# Shaping a nanobody against a Micrococcales response regulator

The target is a response regulator from Micrococcales, or possibly one domain of it.

Target sequence: MNTIEGATSPWHVLVVDDDELVLEVASLSLRSVGGFSVETAVDGAHAVEACRVRLPDVVLLDMMMPGMDGAETARAIAQLPGAAGLPIVVLTAKGEAVRDGVGDAPVLAVLEKPFDPMTLPDRLRDVLLRA

Starting nanobody, numbered sequentially rather than by an antibody scheme: QVQLQESGGGLVQPGGSLRLSCAASGFTSSDYFDYWVRQAPEKGLEWVSTISNSDGATYYKDSVKGRFTVSRDNAKNTLYLQMNSLKPEDAAQYYCARLYIDDEDNRQYAYRGQGTQVTVSS

The predicted pose of the binder on its target:
């Protein structure tokens, strides 16, 4: 389906969040409103394994997860073969976006939660086009 | 403690109308987005409509645009979906849902009600 020649193939997004219903909303938003191809993971370990099986075009990653948090997950993904330069965009609670609280994690951008399901696809696209 | 309770489903003929209601209780956040999704038998969940908390803007899946209207009554803490000109392909379990920030732990959560059935038959 995404084998169309040229630059118009849909981006494949891996969405990572420990709340399955939040994953559902993000997936519906990105697929239905944004036209993205979407895969989901419920924690950092599943996200790393998903990337090992198939590298996405971008990872959209919740910062606040139990166990392996978003920064740890971003670092682990970046160490996978072929993943240098893989765009990682983190989602963080309102107010925390201004702290640049990802530390030395290899992230491209930070977006705020709660995300608006109607604007999330455009915000993600804008980040990717402006990288 | 949070709850979303859908009601108003039922059996209608093609071309008929139903109004779904979704009563919300137990939420303390002022920072949220409300939406309707539906699921037909043996199909995945499908987004239908969203209403923005901040400015009341409404959004619709293309196949329902012009036939469905989402609205909210803040005094009753109730979300509505007015469904007109119903088609057989609209038959599904309809759920309301909320994406919100819990003020106490500053984390994002989602909640989906148990749903109400809409059946369209000739």
């Amino acid at each position: 389906m995404n084998t169309i020649e040229g630059a118009t193939s849909p981006w494949h997004v891996l969405v990572v969040d420990d709340d399955e219903l939040v994953l559902e909303v993000a997936s519906l938003s990105l697929r239905s409103v944004g036209g993205f191809s979407v895969e989901t993971a419920v924690d950092g370990a599943h996200a790393v394994e998903a990337c090992r099986v198939r590298l996405p075009d971008v990872v959209l990653l919740d910062m606040m997860m139990p166990g392996m948090d978003g920064a740890e997950t971003a670092r682990a993904i970046a160490q996978l073969p072929g993943a240098a330069g893989l765009p990682i965009v983190v989602l963080t609670a309102k107010g925390e976006a201004v702290r640049d609280g990802v530390g030395d994690a290899p992230v491209l951008a930070v977006l705020e939660k709660p995300f608006d399901p109607m604007t999330l696809p455009d915000r993600l696209r804008d980040v990717l086009l402006r990288a | 403690q949070v709850q979303l309770q859908e009601s108003g489903g039922g059996l209608v003929q093609p071309g008929g109308s139903l109004r779904l209601s979704c009563a919300a209780s137990g939420f303390t956040s002022s920072d949220y987005f409300d939406y309707w999704v539906r699921q037909a038998p043996e199909k995945g969940l499908e987004w239908v409509s969203t209403i923005s908390n901040s400015d009341g803007a409404t959004y619709y899946k293309d196949s329902v645009k012009g036939r469905f209207t989402v609205s909210r009554d803040n005094a009753k803490n109730t979300l509505y979906l007015q469904m007109n000109s119903l088609k057989p392909e609209d038959a599904a379990q309809y759920y309301c849902a909320r994406l919100y920030i819990d003020d106490e732990d500053n984390r994002q959560y989602a909640y989906r009600g148990q749903g109400t059935q809409v059946t369209v038959s000739s």

All structures and binding outcomes here are computer predictions, not measurements.

## The CDR3 loop and the CDR2 edge

What does N106G, in the binder's CDR3, do to the starting design?

The ranking hardly moves. N106 only grazes the target's A93, and glycine makes no lasting contact, so there seems to be little to lose here. The starting nanobody remains the reference, the best design so far, on which each new design is built and against which it is judged.

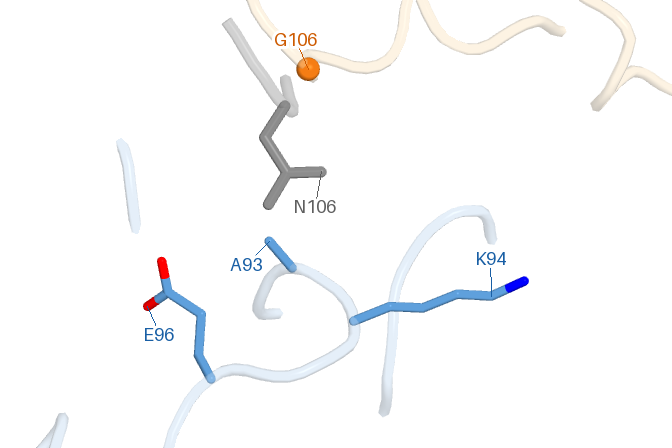
N106G near target residues A93, K94 and E96, with the old side chain gray, the new one orange and the target's residues blue. Dashes in these pictures mark polar contacts in a single prediction; the text goes by what most predictions agree on, which may be fewer bonds.

How do T50V and S52Y fare together in CDR2?

This design ranks higher and becomes the reference. Valine packs against the target's M118, as threonine does. S52 has no stable contact, whereas the longer tyrosine lies against the target's D116 and hydrogen bonds to it. That added reach is a plausible source of the gain, although neither replacement is tested alone.

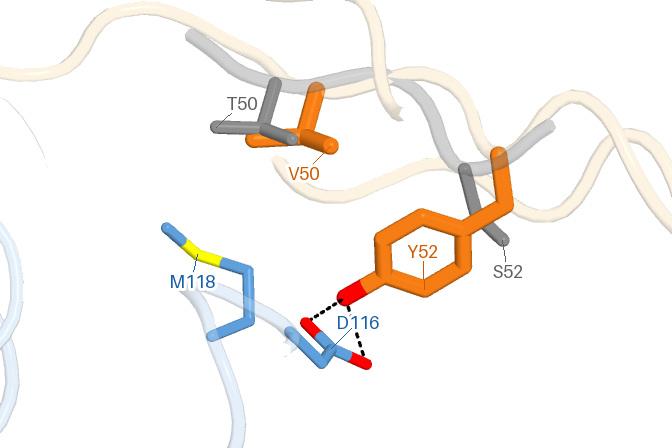
T50V and S52Y beside target residues D116 and M118.

Does I101L, which shifts a side-chain branch in CDR3, make a difference?

It gives a better predicted binder and joins T50V and S52Y in the reference. Isoleucine touches the target's K113 and P114, while leucine keeps only K113, and the binder's nearby L99 gains contact with the target's V25. The loop may settle more comfortably, but the contacts do not clearly explain the improvement.

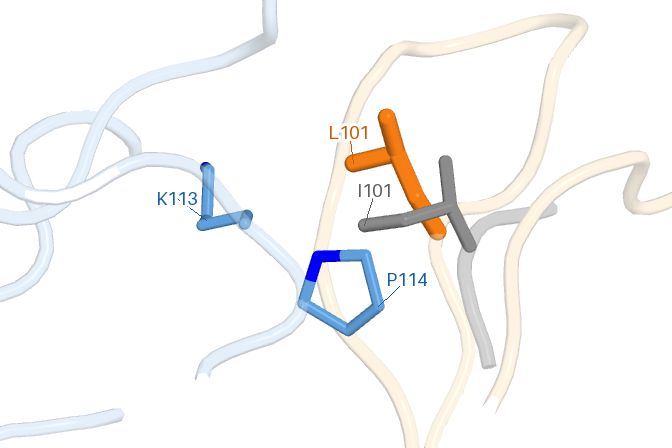
I101L with target residues K113 and P114.

## The hydrophobic center

What happens when F33V in CDR1 is combined with N106G?

The design ranks far lower. The binder's F33 ring spreads across the target's P114, F115, D116 and P117, while the smaller valine just brushes P117. In this reference, N106 rests on the target's A93 and bonds through its backbone to K113, and glycine retains only a faint touch on A93. Since N106G makes little difference in the starting design, the missing ring is the likelier cause.

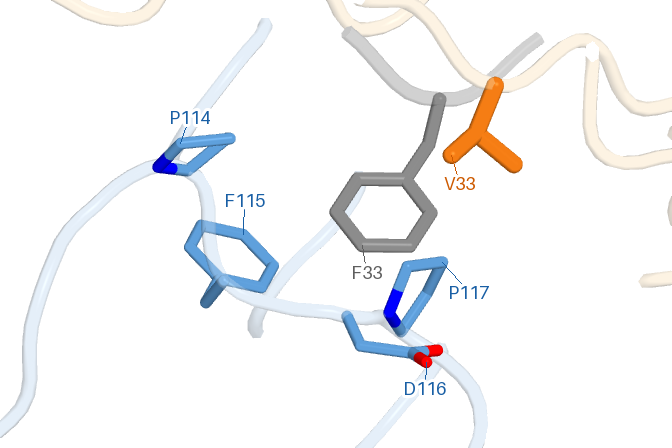
F33V facing target residues P114, F115, D116 and P117.

How does the interface respond to L99M in CDR3?

The calculation strongly disfavors it. Leucine sits between the target's helix residue V25 and its loop residues P114, F115 and P117. Methionine picks up the target's V22 but leaves P117, and the binder's F33 loses its hold on F115 and D116. Both side chains are hydrophobic, so shape probably matters: the longer, unbranched one may unsettle the neighboring ring.

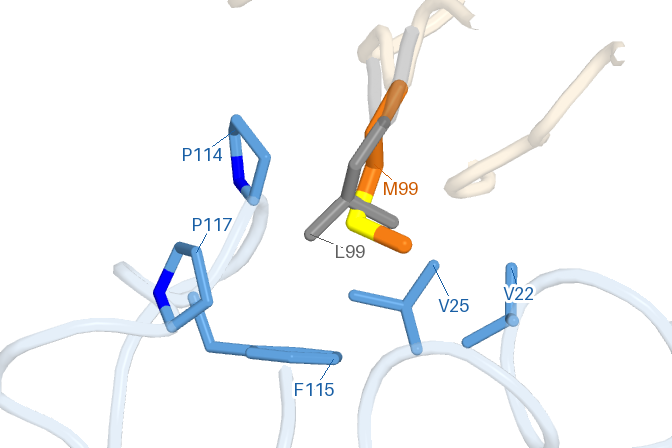
L99M among target residues V22, V25, P114, F115 and P117.

What about D31G and Y35R, both in CDR1?

Together they make a much poorer predicted binder. In the reference, D31 contacts the target's P114 and Y35 covers the target's V25. The new design cannot be placed reliably, so its contacts are unknown. A charged arginine may suit the nonpolar V25 badly, and glycine may loosen the loop, but their effects cannot be separated.

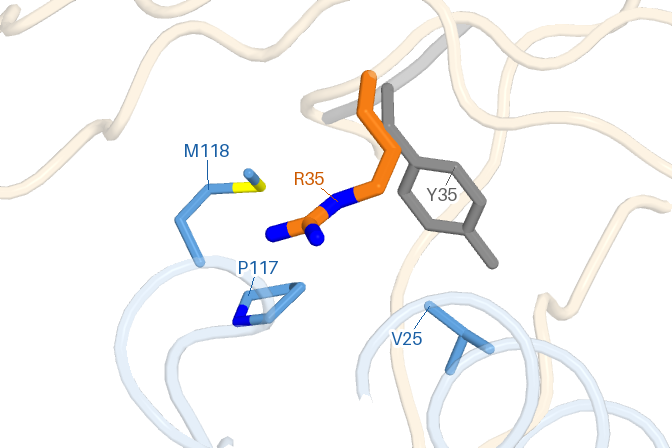
Y35R, overlaid on the reference pose, with target residues V25, P117 and M118.

Where does L99M paired with Q108R leave the design?

It falls far below the reference, and no trustworthy binding arrangement emerges. The binder's Q108 normally fits against the target's V22, K113 and F115 and hydrogen bonds to the F115 backbone. Arginine would bring extra length and a positive charge close to K113. However, L99M is already costly alone, so arginine's share is uncertain.

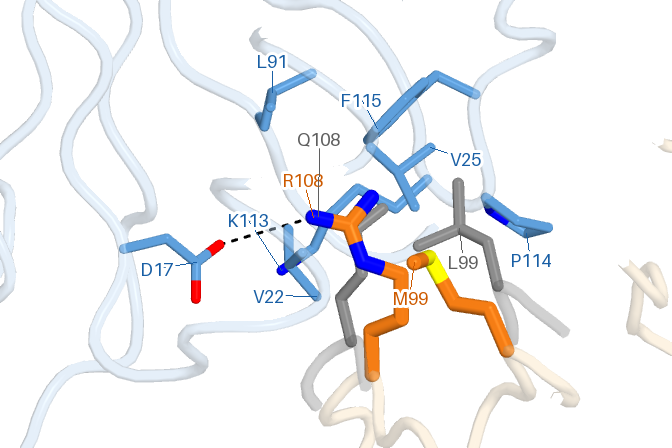
Q108R and L99M with target residues including V22, V25, K113 and F115.

## CDR3, CDR1 and the polar rim

What follows from making L99I and R107N together?

The design ranks about level with the reference, and neither replacement is carried forward. Isoleucine keeps the target's F115 and P117 but gives up V25 and P114. Asparagine loses arginine's salt bridge to the target's D18, yet stays against M64 and hydrogen bonds to that residue's backbone and to K113. The binder's Q108 also gains a hydrogen bond to the target's D17. These polar contacts may offset the losses.

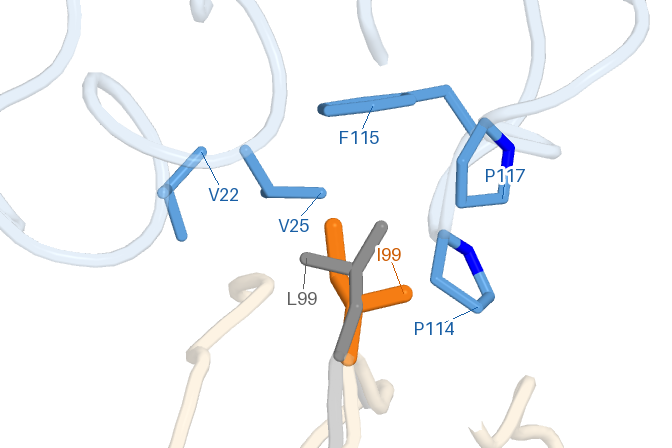
L99I alongside target residues V22, V25, P114, F115 and P117.

How does the calculation treat D31Q with R107V?

It disfavors the pair heavily and settles on no dependable complex. Valine cannot reproduce the salt bridge from the binder's R107 to the target's D18, nor offer side-chain hydrogen bonds as asparagine can. That suggests a need for polarity at position 107, although glutamine at position 31, by the target's P114, could also contribute.

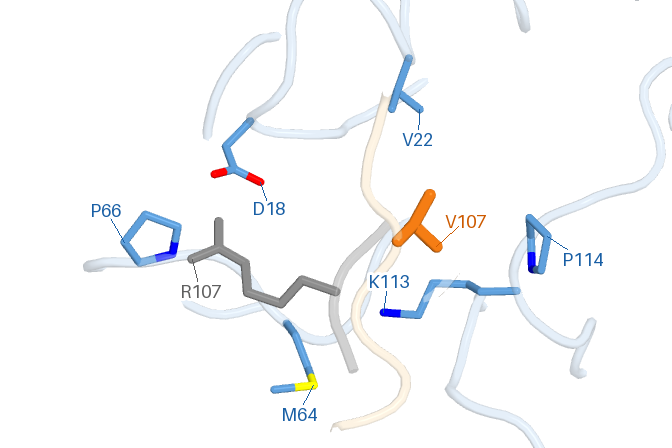
R107V, overlaid on the reference pose, with target residues including D18, M64, P66 and K113.

What is the effect of D31W together with Q108A?

Predicted binding is far poorer, and the binder's placement is uncertain. Alanine would remove the side chain that spans the target's V22, K113 and F115, along with its hydrogen bond. Tryptophan would add considerable bulk beside the target's P114. Either an empty space or crowding could account for the drop.

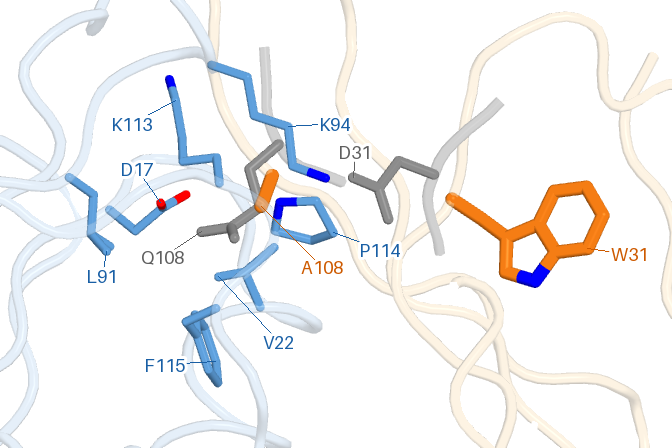
Q108A and D31W, overlaid on the reference pose, with target residues including V22, K113, P114 and F115.

And if D31L is paired with N106E?

The calculation has no clear preference, so the reference stays. Leucine touches the target's P114 as aspartate does. Glutamate preserves asparagine's packing against the target's A93 and its bond to K113, which uses the binder's backbone and so needs no particular side chain. Elsewhere, the binder's W47 and L101 gain packing while its Q108 loses the hydrogen bond to the target's F115, changes that may cancel out.

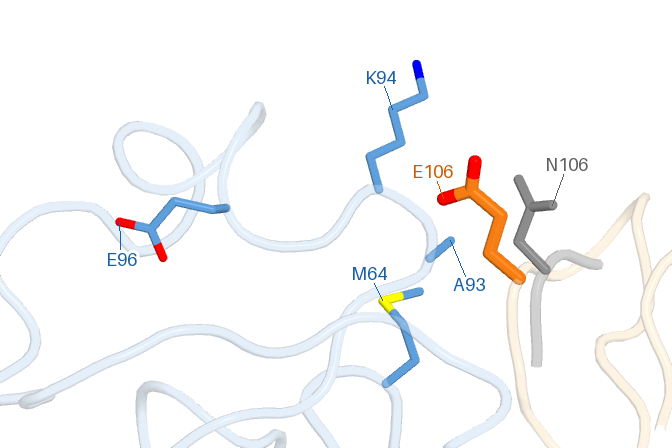
N106E near target residues M64, A93, K94 and E96.

## Between the target's helix and its K113 to M118 loop

What comes of enlarging two CDR3 side chains with Q108Y and A110V?

The result ranks much lower, with no reliable structure to inspect. In the reference, the binder's small A110 lies against L21 and V22 of the target's helix, and Q108 also meets V22. Adding a ring and a branched side chain around the same target residue may overfill the space, though either replacement could be responsible.

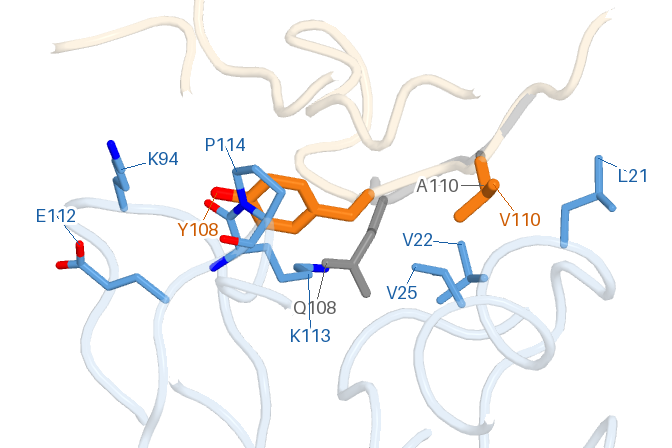
Q108Y and A110V, overlaid on the reference pose, with target residues including L21, V22, V25 and K113.

How does F33V behave alongside Q108E?

This combination is strongly disfavored. The binder's valine makes no lasting contact where phenylalanine covers the target's P114 through P117. Glutamate retains glutamine's packing and its hydrogen bond to the target's F115 backbone, but puts a negative charge near the target's acidic D17. The binder's L99 and L101 also lose contacts. Repulsion may add to the cost of the lost packing, but the pair does not establish that.

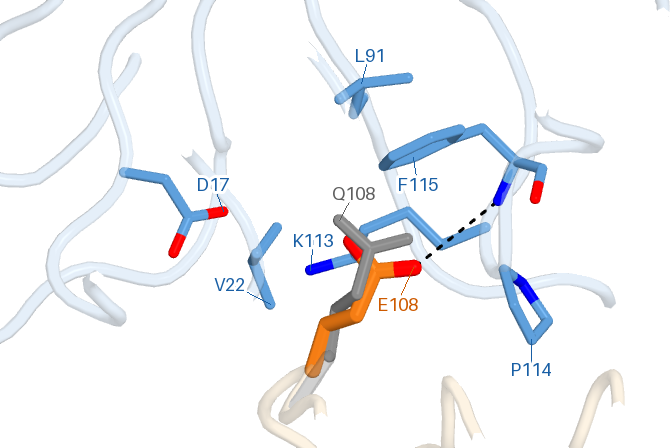
Q108E with target residues including D17, V22, K113 and F115.

What does F33V do by itself?

It is enough to make a far poorer predicted binder. Valine scarcely reaches the target's P117 and leaves the rest of the ring's footprint uncovered. The binder's D31 and L99 both lose the target's P114, and L99 loses F115 too. The broad aromatic ring therefore appears both to grip this loop and to help hold its neighbors against it.

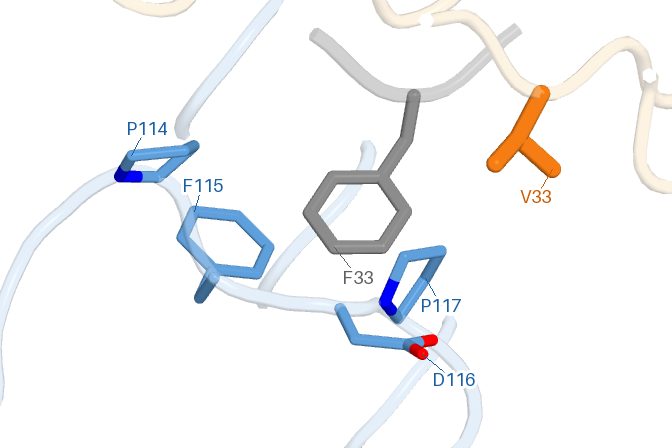
F33V beside the target's P114, F115, D116 and P117.

How do the CDR3 replacements L99F and D105V compare with the reference?

They rank far lower and yield no convincing bound arrangement. The binder's D105 only skims the target's M64, whereas L99 is nestled among V25, P114, F115 and P117 of the target. A rigid ring may not fit where leucine and isoleucine do, although losing aspartate could also alter the loop.

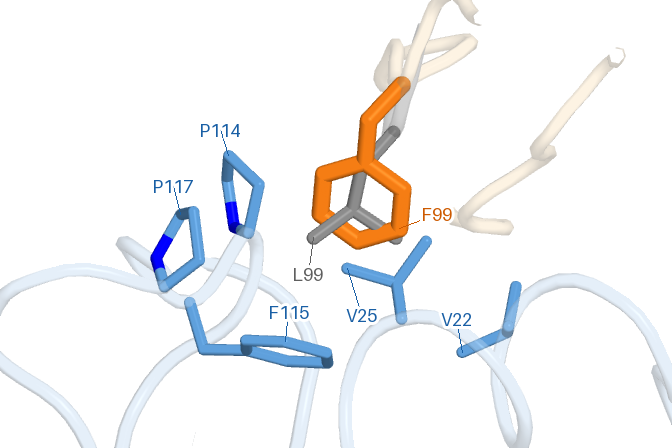
L99F among target residues V22, V25, P114, F115 and P117.

What if an aromatic ring leaves CDR1 and another enters CDR3, through F33A and Q108Y?

The calculation disfavors this design by a wide margin and cannot position it with confidence. Alanine offers even less surface than valine to the target's P114 through P117, and tyrosine is unlikely to reproduce glutamine's bond to the target's F115 backbone. Losing the binder's F33 could suffice, so this says little about tyrosine alone.

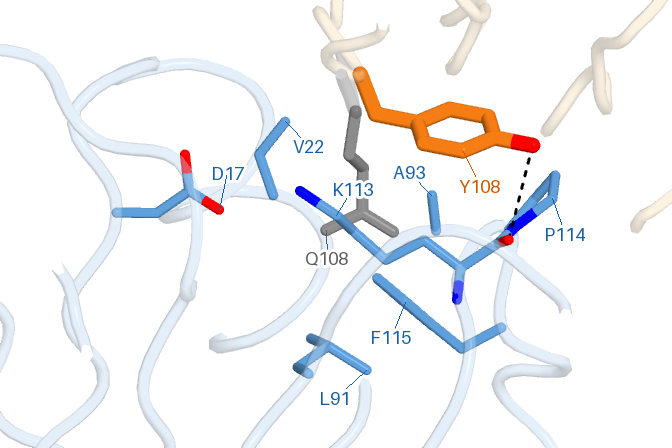
Q108Y with target residues including D17, V22, K113 and F115.

What results from D31I in CDR1 with Y109R in CDR3?

The design ranks higher and becomes the reference. Isoleucine contacts the target's P114 as aspartate does, and arginine, like tyrosine, only brushes the target's D19 and V22. The binder's R107 loses its packing against the target's M64. These contacts do not explain the gain. A nonpolar partner for proline or a positive charge near D19 might help, but neither is isolated, and the design carrying the similar D31L shows no improvement.

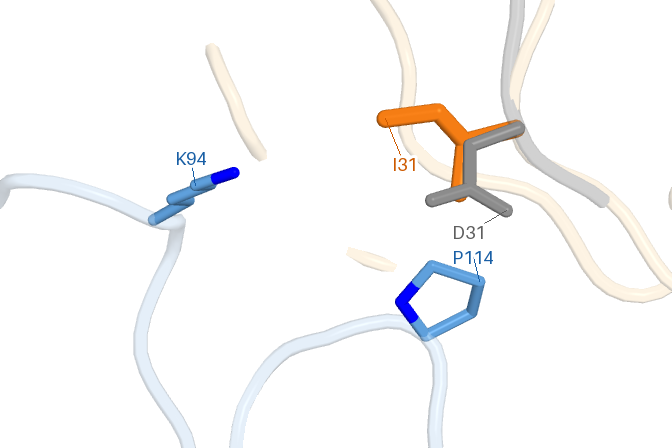
D31I near target residues K94 and P114.

## What the target wants from a binder

The best design overall carries D31I, T50V, S52Y, I101L and Y109R. It ranks far higher than the starting nanobody, and its interface is predicted with confidence.

Final sequence: QVQLQESGGGLVQPGGSLRLSCAASGFTSSIYFDYWVRQAPEKGLEWVSVIYNSDGATYYKDSVKGRFTVSRDNAKNTLYLQMNSLKPEDAAQYYCARLYLDDEDNRQRAYRGQGTQVTVSS

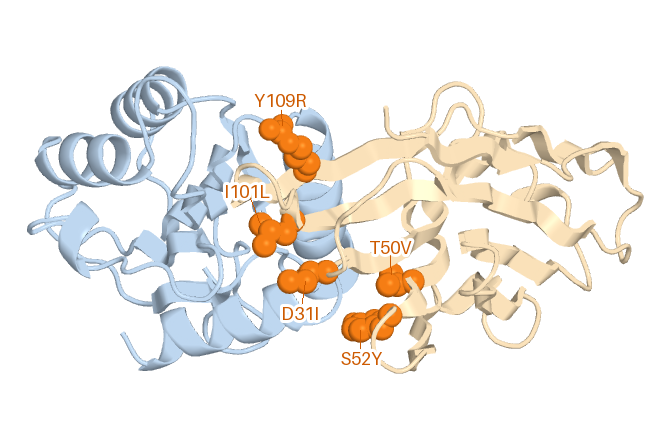
The whole final complex, with the target pale blue, the binder pale orange and side chains that differ from the start as orange spheres.

The predictions favor close, largely hydrophobic coverage of the target's loop from K113 to M118. The clearest preferences in the binder are phenylalanine at 33, a branched aliphatic side chain at 99, and leucine over isoleucine at 101. The binder's V50 and Y52 are favored as a pair, covering the target's M118 and hydrogen bonding to its D116.

Toward the target's helix and acidic rim, the favored designs keep a neutral glutamine at binder position 108, a small alanine at 110 and tyrosine at 35, although these are only ever replaced in pairs. Position 107 appears to need a side chain capable of a salt bridge or hydrogen bonds. The binder's L45, W47 and R112 also meet the helix, and its Y59 touches the target's M118, but these remain untested. Binder position 106 is more permissive, and 31 accepts aspartate, leucine or isoleucine, the last favored together with arginine at 109.

The predictions argue most directly against shrinking the binder's F33 or putting methionine at 99. With less certainty, they also discourage an aromatic ring at 99, a positive charge at 35, valine at 107, and changes in size or charge at 108.